A tryptophan lay on one of the target's strands, in a site that combined aromatic and aliphatic side chains with exposed backbone and a few polar groups. The target was an RHS repeat-associated core domain-containing protein from Betaproteobacteria, possibly a single domain of it, and the binder was a 64-residue minibinder with two helices.

Target sequence: MVNTYNNAGRLIQLQRGAAITQYSYNALGQRLQKTNGNGTLRYVYDQAGHLLGEYQANGTAIQETIWLGDMPIAVIKPSADPQNPATYYVWADHLGTPRQITAAANNQLVWRWDSEAFGDTLPNQDPSNSGTTFVYNLRFPGQYYDQESGHFYNYFQDYDPATGRYVESDPIGLDGWSFSTYGYVGGSCLVV

Starting binder: MIDYIKYYEREIKILENLLEIYRNSGDYELLNEMDPKEFEEKAEERLKEAREILKELKEYKKRN

Predicted structure:
């Protein structure tokens, strides 16, 4: 089992037996792309560093998140009718952590995460027993659960104004909690 | 690939719908534990910003 990191300490390759996953990053240190035997996933961010969406290599949307400041308020997923994608409302706690997700069409609960502040459990992806799983990988503010590594990726890069440089994150995510107190205004990534 | 025009059109529609719900039902907390007045102020500010971004994106598309 081999993990390879770039000079900034970001995971660029994960090997688990014969399975290889590769990651790329932009100049801001945000993860742009993940590639493995299942294909390529592309990440898109807004100017404040919020994860707007996840896309396949051919540009097909996997999902898009609607933000109000640092709070996720809705998720858009493809539907059988490409002109009418499905809308889901996100019920976050006061820290901006998603806790429940409901389908806008019928108010069905499709996703629930009851984990404590450190995110040590996985969400329930079908709490209504519909037979269909709902995938949502955002956790604490700035945190993305990466299924291939089983780790959290922190897409809010910490910037220390006292030193004028980015603080490199632990890829295992012992500090995943540090983003939960991040300020709403401005979109700057500071550890509080 | 993200379609930014459609993304902002959806954001605007969602915020308009949530604002209508809050205004018609009083202090209804539909999402998040945010104060309803704070939500209204932030949503209106974001709508103004998103509408301007959408206008600029549409104008850019016309030129290109």
């Amino acid at each position: 089992m081999v993990n390879t990191y770039n000079n900034a300490g970001r995971l660029i390759q994960l090997q688990r037996g014969a399975a290889i996953t590769q990651y790329s990053y932009n100049a801001l240190g945000q993860r742009l792309q993940k590639t493995n035997g299942n294909g390529t996933l592309r990440y898109v961010y807004d100017q404040a560093g919020h994860l707007l969406g996840e896309y396949q290599a051919n540009g097909t949307a996997i999902q898009e998140t609607i933000w109000l400041g640092d709070m996720p308020i809705a998720v858009i997923k493809p539907s059988a009718d490409p002109q009418n994608p499905a809308t889901y409302y996100v019920w976050a706690d006061h820290l901006g952590t998603p806790r429940q997700i409901t389908a806008a069409a019928n108010n069905q609960l499709v996703w629930r995460w009851d984990s404590e502040a450190f995110g040590d459990t996985l969400p329930n992806q079908d709490p209504s027993n519909s037979g269909t799983t709902f995938v949502y990988n955002l956790r604490f503010p700035g945190q993305y659960y990466d299924q291939e590594s089983g780790h959290f990726y922190n897409y809010f890069q910490d910037y220390d104004p006292a030193t004028g440089r980015y603080v490199e994150s632990d890829p295992i995510g012992l500090d995943g909690w540090s983003f939960s107190t991040y300020g709403y205004v401005g979109g700057s990534c500071l550890v509080v | 690939m993200i379609d930014y025009i459609k993304y902002y059109e959806r954001e605007i529609k969602i915020l308009e719908n949530l604002l209508e719900i809050y205004r018609n039902s009083g202090d209804y907390e539909l999402l998040n534990e945010m104060d309803p007045k704070e939500f209204e102020e932030k949503a209106e500010e974001r709508l103004k910003e998103a509408r301007e971004i959408l206008k600029e994106l549409k104008e850019y598309k016309k030129r290109n």

All structures and binding outcomes here were computed, and none was measured.

At the start, the binder's first helix lay across the strands. Its Y7 met the target's L52, E64, T65 and I66 and hydrogen-bonded to the T65 backbone, while its R10, E11 and I14 continued along the surface. In the connecting loop, binder L31 reached that tryptophan, W91, and the second helix leaned on target L68. Each trial made substitutions in the binder and was compared with the best design so far, the incumbent.

In trial 1, the model said that L31->I, A43->G and R46->F weakened the interface. Loop residue L31 had touched the target's I73, Y89 and W91, whereas isoleucine kept only W91, and binder N32 lost target M71. In the second helix, position 43 still only grazed target L68, and F46 added G69 to the arginine's L68 contact. Poorer loop packing or a helix loosened by glycine could have been responsible. The starting design remained the incumbent.

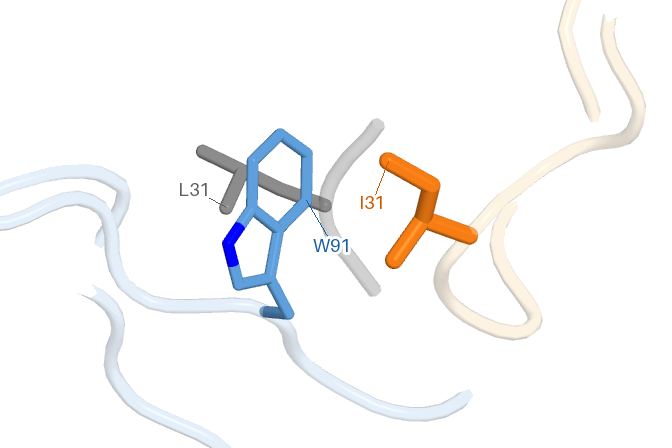
L31->I beside target W91, with the old binder laid onto the new pose, the old side chain gray, the new one orange and target residues blue. Dashes in these pictures mark polar contacts in a single prediction; a bond that most other predictions lack is treated as absent in the text.

In trial 2, predicted binding under N17->S, E33->G and E56->A improved. In the loop, E33 had rested against target H94, while glycine merely brushed A92, D93 and H94. S17, in the first helix, came lightly against target Y89, and position 56 in the second helix had no stable contact before or after. Glycine may have let the loop settle, but these contacts did not explain the gain. All three substitutions were carried forward.

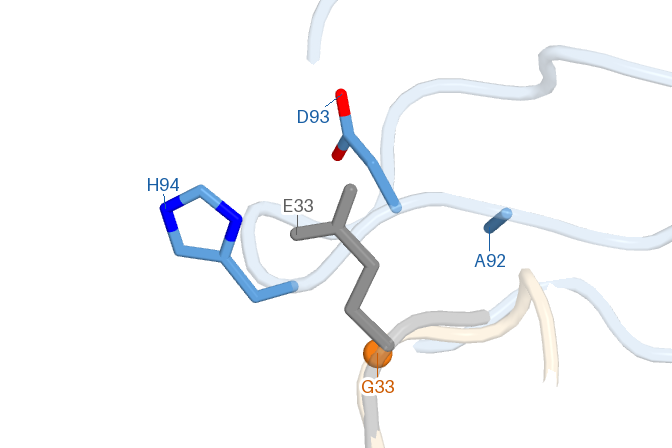
E33->G near target A92, D93 and H94, with the old binder laid onto the new pose.

Trial 3, I2->M, brought no real change in predicted binding. Near the binder's N terminus, isoleucine had lain against target L52 and Y55, and methionine retained only Y55. Another hydrophobic side chain apparently served about as well, and the incumbent kept I2.

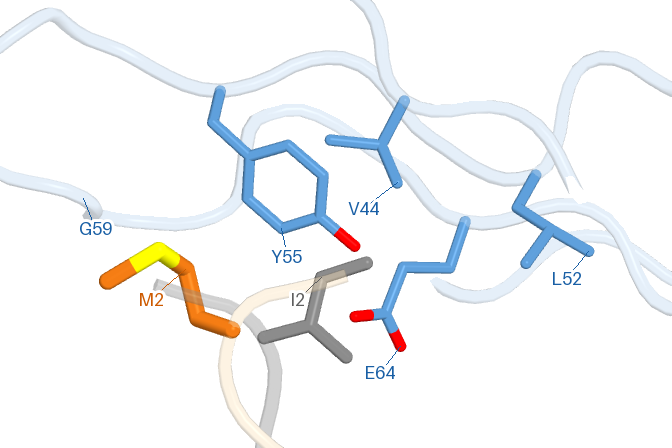
I2->M among target V44, L52, Y55, G59 and E64.

In trial 4, the form with E11->M, I14->L and L30->M was predicted to perform worse than the incumbent. M11 kept the glutamate's contact with target I66, and loop position 30 still skimmed W91. The larger change was in the first helix, where I14 had fitted against target A74, I76 and T87 but leucine met I66 instead. The pose shifted, and despite new contacts elsewhere, binder L15 and L18 lost target I73 and R10 lost P85. Leucine's different branching may have unseated the helix, though it was not tested alone. Nothing was kept.

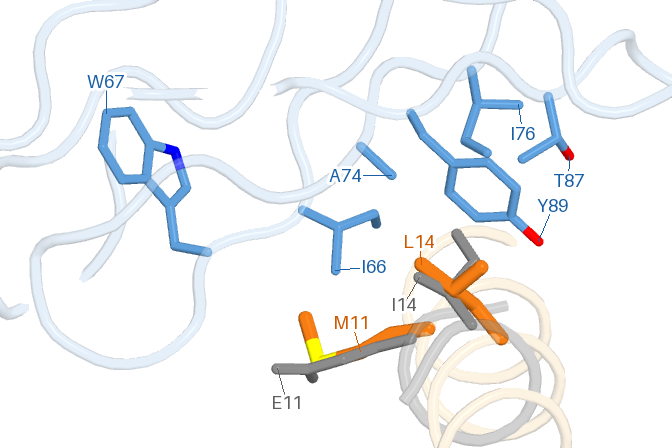
I14->L and E11->M with target I66, W67, A74, I76, T87 and Y89.

In trial 5, the binder with Y8->F and L31->Y was computed to be comparable to the incumbent. Y8, in the first helix, had touched target Y182, a contact phenylalanine did not hold. At position 31, tyrosine met target W91 as leucine had. The Y182 contact therefore seemed dispensable, and the loop seemed to have room for a ring. The incumbent stood.

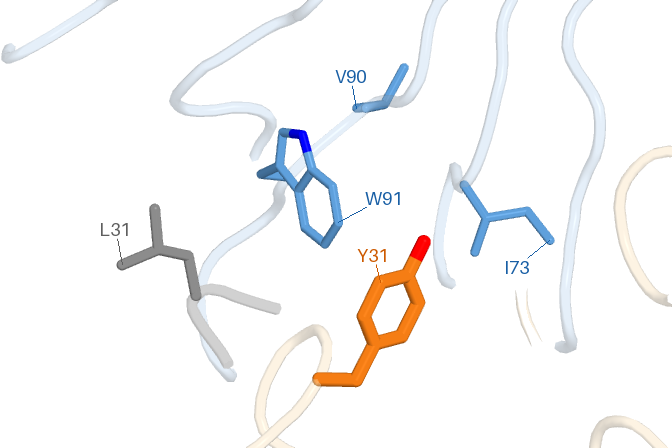
L31->Y near target I73, V90 and W91, with the old binder laid onto the new pose.

In trial 6, L18->I, N32->M and R46->Y together greatly weakened predicted binding. L18, in the first helix, had spanned target I73, Y89 and W91, and isoleucine no longer reached W91. Loop residue N32 had lightly touched the target's M71 and the stretch from W91 to H94, whereas methionine lay against D93 and R99. Y46 added target G69, but the pose moved, with binder K42 losing L68 and R10 losing P85. This trial alone could not apportion the damage, and the set was dropped.

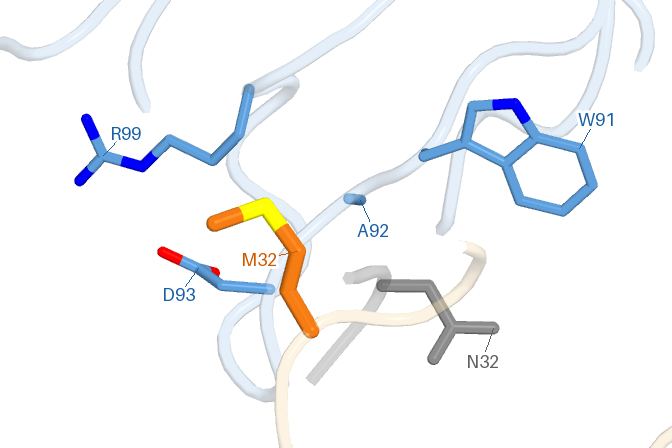
N32->M near target W91, A92, D93 and R99, with the old binder laid onto the new pose.

In trial 7, the model indicated that G26->T strengthened the interface. Neither residue at this loop position made a lasting target contact, so the contacts offered no explanation. Threonine permits fewer backbone conformations than glycine and may have steadied the loop. T26 joined the incumbent.

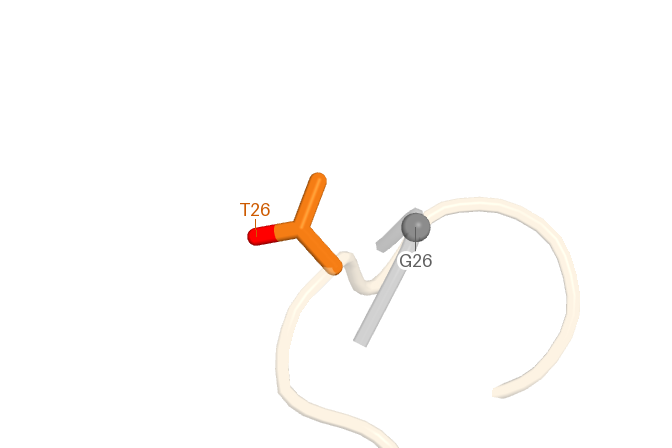
G26->T, with no target residue close enough to be drawn.

In trial 8, predicted binding under I2->N, L31->A and A56->S was severely impaired. Polar N2 gave up the isoleucine's hold on target L52 and Y55. A31 traded a faint W91 contact for a faint one with A92, and position 56 stayed clear of the target. Backbone hydrogen bonds from binder M1 to target G59 and from binder G33 to target A92 also vanished, although binder Y22 gained W91. Losing hydrophobic surface at the N terminus was a plausible cause, but was not isolated. The incumbent stayed.

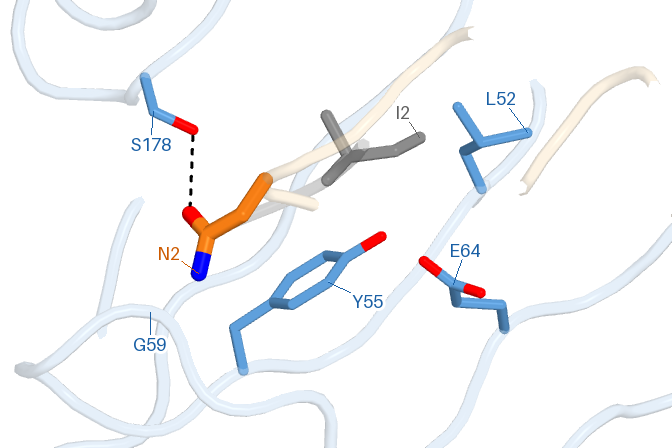
I2->N with target L52, Y55, G59, E64 and S178.

Trial 9, L18->I alone, was a large predicted regression from the incumbent. Isoleucine again kept target I73 and Y89 but missed W91. The same two backbone hydrogen bonds disappeared, as did binder R10's contact with target P85. The two side chains are isomers, so shape was the likely issue: isoleucine branches nearer the backbone and may have seated the helix poorly. This substitution could also have accounted for much of the loss in trial 6. L18 was retained.

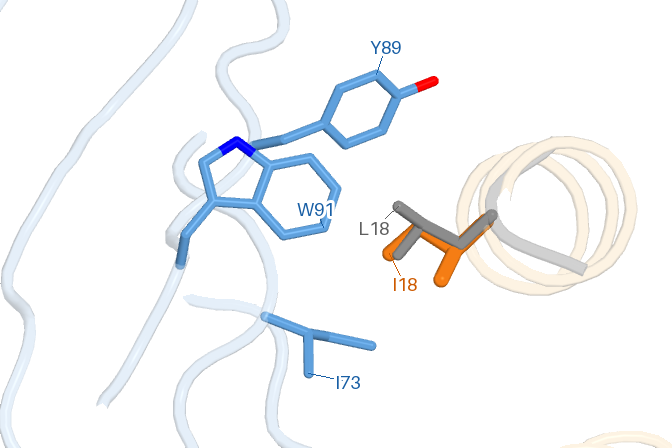
L18->I facing target I73, Y89 and W91.

In trial 10, the I2->M form, now carrying T26, was predicted to perform on a par with the incumbent. This time methionine kept both target L52 and Y55 and added V44, while the pose shifted and binder G33 lost its bond to target A92. The wider hydrophobic contact brought no net benefit, and I2 stayed.

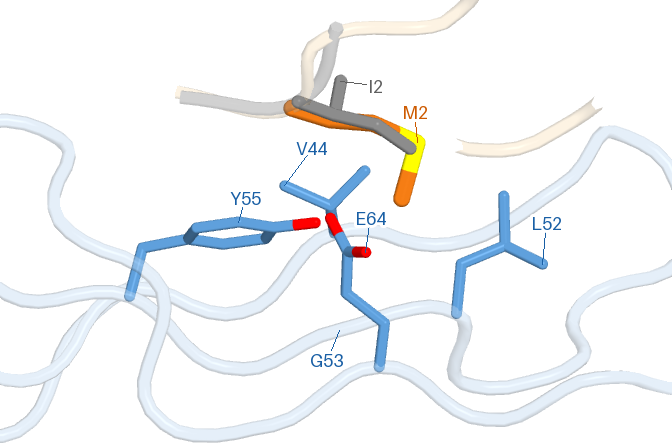
I2->M among target V44, L52, G53, Y55 and E64.

In trial 11, the binder with S17->N, G33->E and A56->E was a comparable predicted hit to the incumbent. These substitutions reversed trial 2. E33 replaced glycine's backbone bond to target A92 with packing and a hydrogen bond to H94, while positions 17 and 56 changed little in their contacts. Binder L18 lost target W91, but Y22 picked it up and L31 reached Q100, perhaps compensating. The earlier gain thus seemed to depend on context. The incumbent kept S17, G33 and A56.

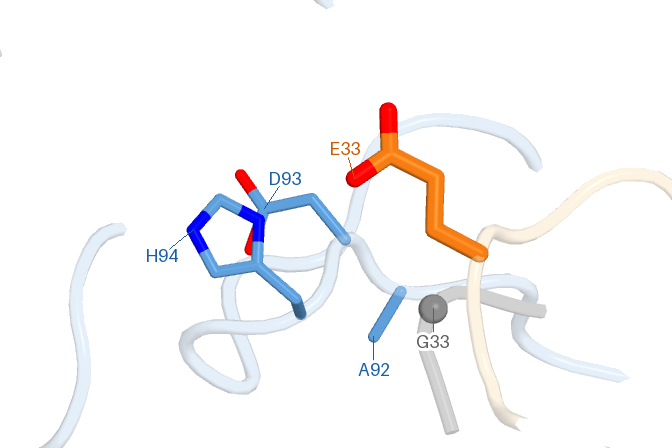
G33->E beside target A92, D93 and H94.

In trial 12, the effect of Y7->I and A43->M on predicted binding was to weaken it sharply. Y7 had combined packing against target L52, E64 and I66 with a hydrogen bond to the T65 backbone. Isoleucine, with neither ring nor hydroxyl, touched only Y55. M43 made firmer contact with target L68 than alanine had, but the pose shifted, binder R10 left I76 and P85, and M1 lost its bond to G59. Removing the tyrosine was the likelier cause, and neither substitution was kept.

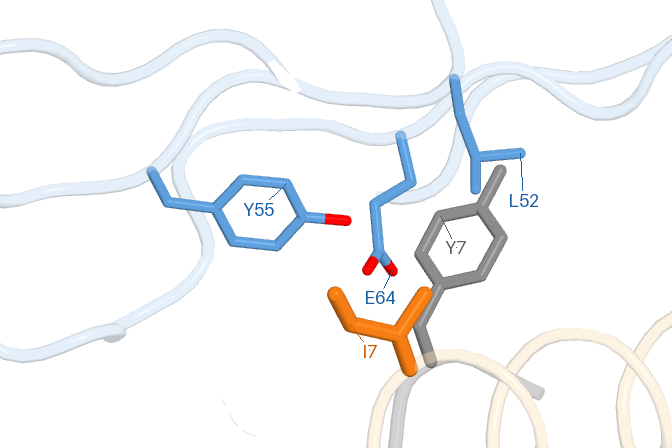
Y7->I near target L52, Y55 and E64, with the old binder laid onto the new pose.

In trial 13, the model said that I14->V and F39->L strengthened the interface. Valine exchanged target I76 and T87 for I66 and I73 while keeping A74. In the second helix, F39 had pressed against target L68, whereas leucine only grazed L68 and M71. The pose shifted: binder I21 moved from target Y89 to W91, L30 reached Q100, and N32 hydrogen-bonded to the W91 backbone, though G33 lost A92 and L15 lost I73. Smaller side chains may have allowed a closer fit, but neither could be credited separately. Both were carried forward.

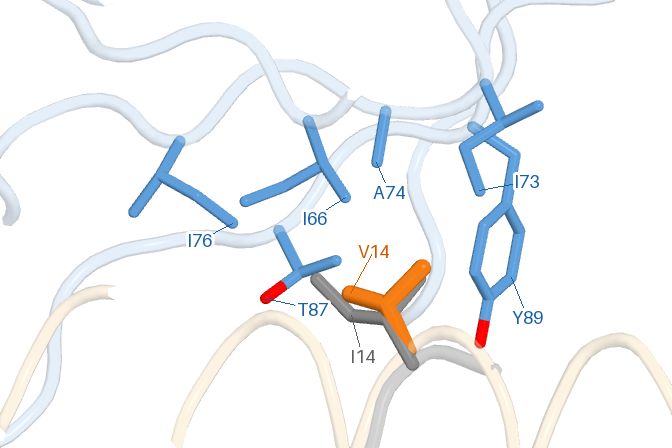
I14->V among target I66, I73, A74, I76, T87 and Y89.

In trial 14, binding under I2->W, Y7->T and E11->Y was predicted to be much impaired. W2 covered target V44, Y55 and G59 but not L52. T7 kept L52 and hydrogen-bonded to E64, yet lost I66 and the T65 backbone bond. Y11 added L52 and a bond to the W67 backbone to its I66 contact. In the shifted pose, binder V14 lost target I73, L18 lost W91 and M1 lost G59. The new aromatics apparently could not stand in for Y7, or themselves displaced the helix. The incumbent was unchanged.

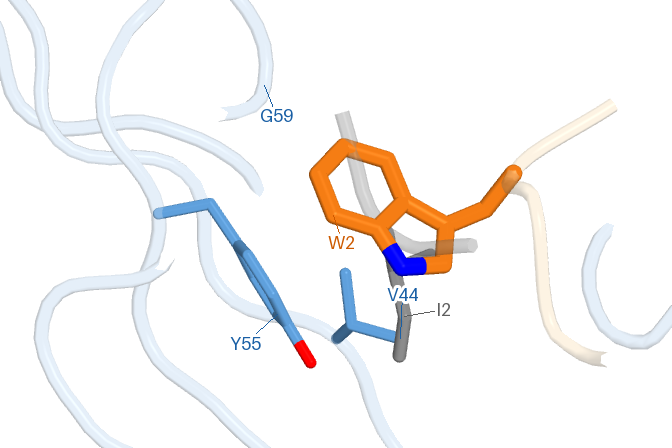
I2->W near target V44, Y55 and G59, with the old binder laid onto the new pose.

Trial 15, R10->E, left predicted binding about level with the incumbent. The arginine, in the first helix, had formed a salt bridge with target E64 and touched I76 and P85. Glutamate kept only P85, which binder K6 now also reached. Since even charge reversal was tolerated, the salt bridge probably contributed little, as is common for solvent-exposed pairs. R10 remained.

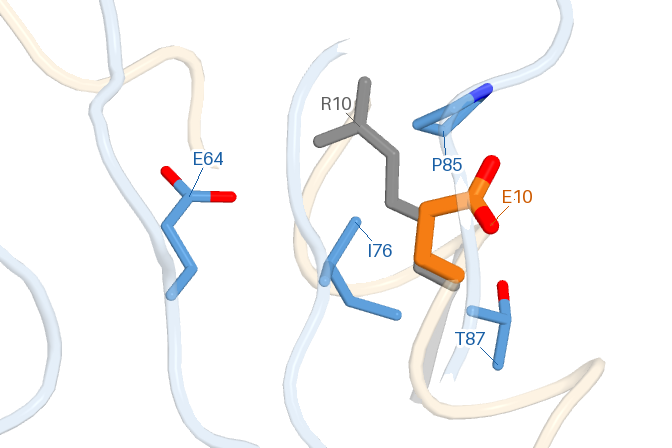
R10->E with target E64, I76, P85 and T87.

In trial 16, the form with M1->I, I2->R and L30->R was predicted to perform far worse than the incumbent. Both N-terminal residues let go of the target, forfeiting the G59 backbone bond and the packing against L52 and Y55. In the loop, R30 kept target W91, exchanged Q100 for T102 and hydrogen-bonded to N107, while binder N32 lost its bond to Q100. As in trial 8, a polar residue at position 2 accompanied a large loss, again with other substitutions present. None was kept.

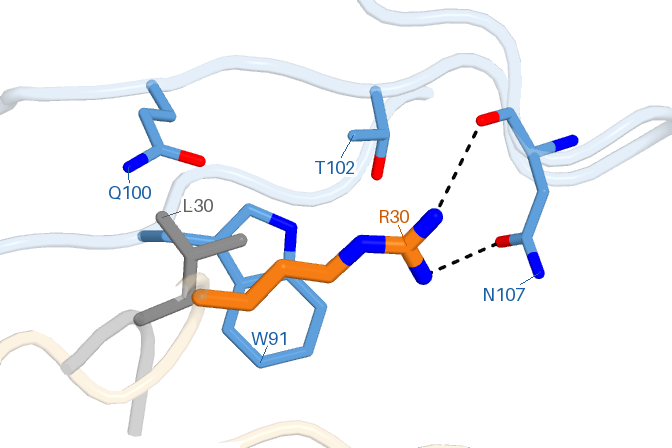
L30->R with target W91, Q100, T102 and N107.

The best design overall was that of trial 13, carrying I14->V, N17->S, G26->T, E33->G, F39->L and E56->A. Its interface was modelled with confidence, and its predicted binding was far better than that of the start.

Final binder: MIDYIKYYEREIKVLESLLEIYRNSTDYELLNGMDPKELEEKAEERLKEAREILKALKEYKKRN

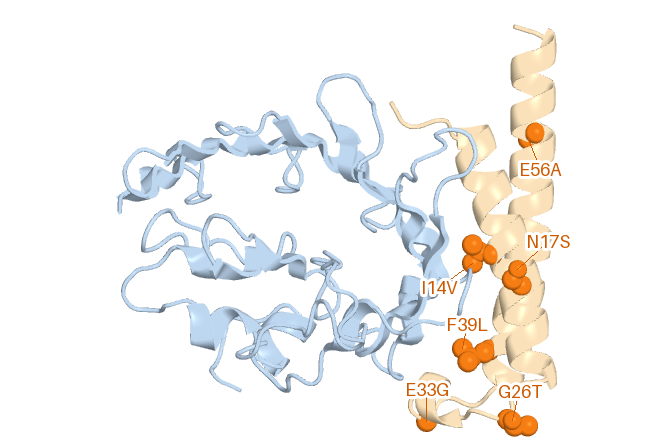
The whole final complex, with the target pale blue, the binder pale orange and the side chains that differ from the start as orange spheres.

For this target, the predictions favored a first helix whose hydrophobic face matched the strands in shape. The clearest preference was for leucine over isoleucine at binder position 18, against target I73, Y89 and W91. With less certainty, since other substitutions came along, they favored tyrosine at 7 to bond to the target's T65 backbone, isoleucine or methionine at 2 against L52 and Y55, and a compact beta-branched residue at 14 over A74, with valine accompanied by L39.

Around target W91, the favored design placed hydrophobic I21, L30 and L31, with N32 bonding to the nearby backbone and T26 possibly steadying the loop. Its K42 and R46 rested against target L68, while the charge at binder position 10 mattered little. The predictions argued for avoiding isoleucine at 18 and, more tentatively, polar residues at 2, leucine at 14 and smaller replacements for Y7.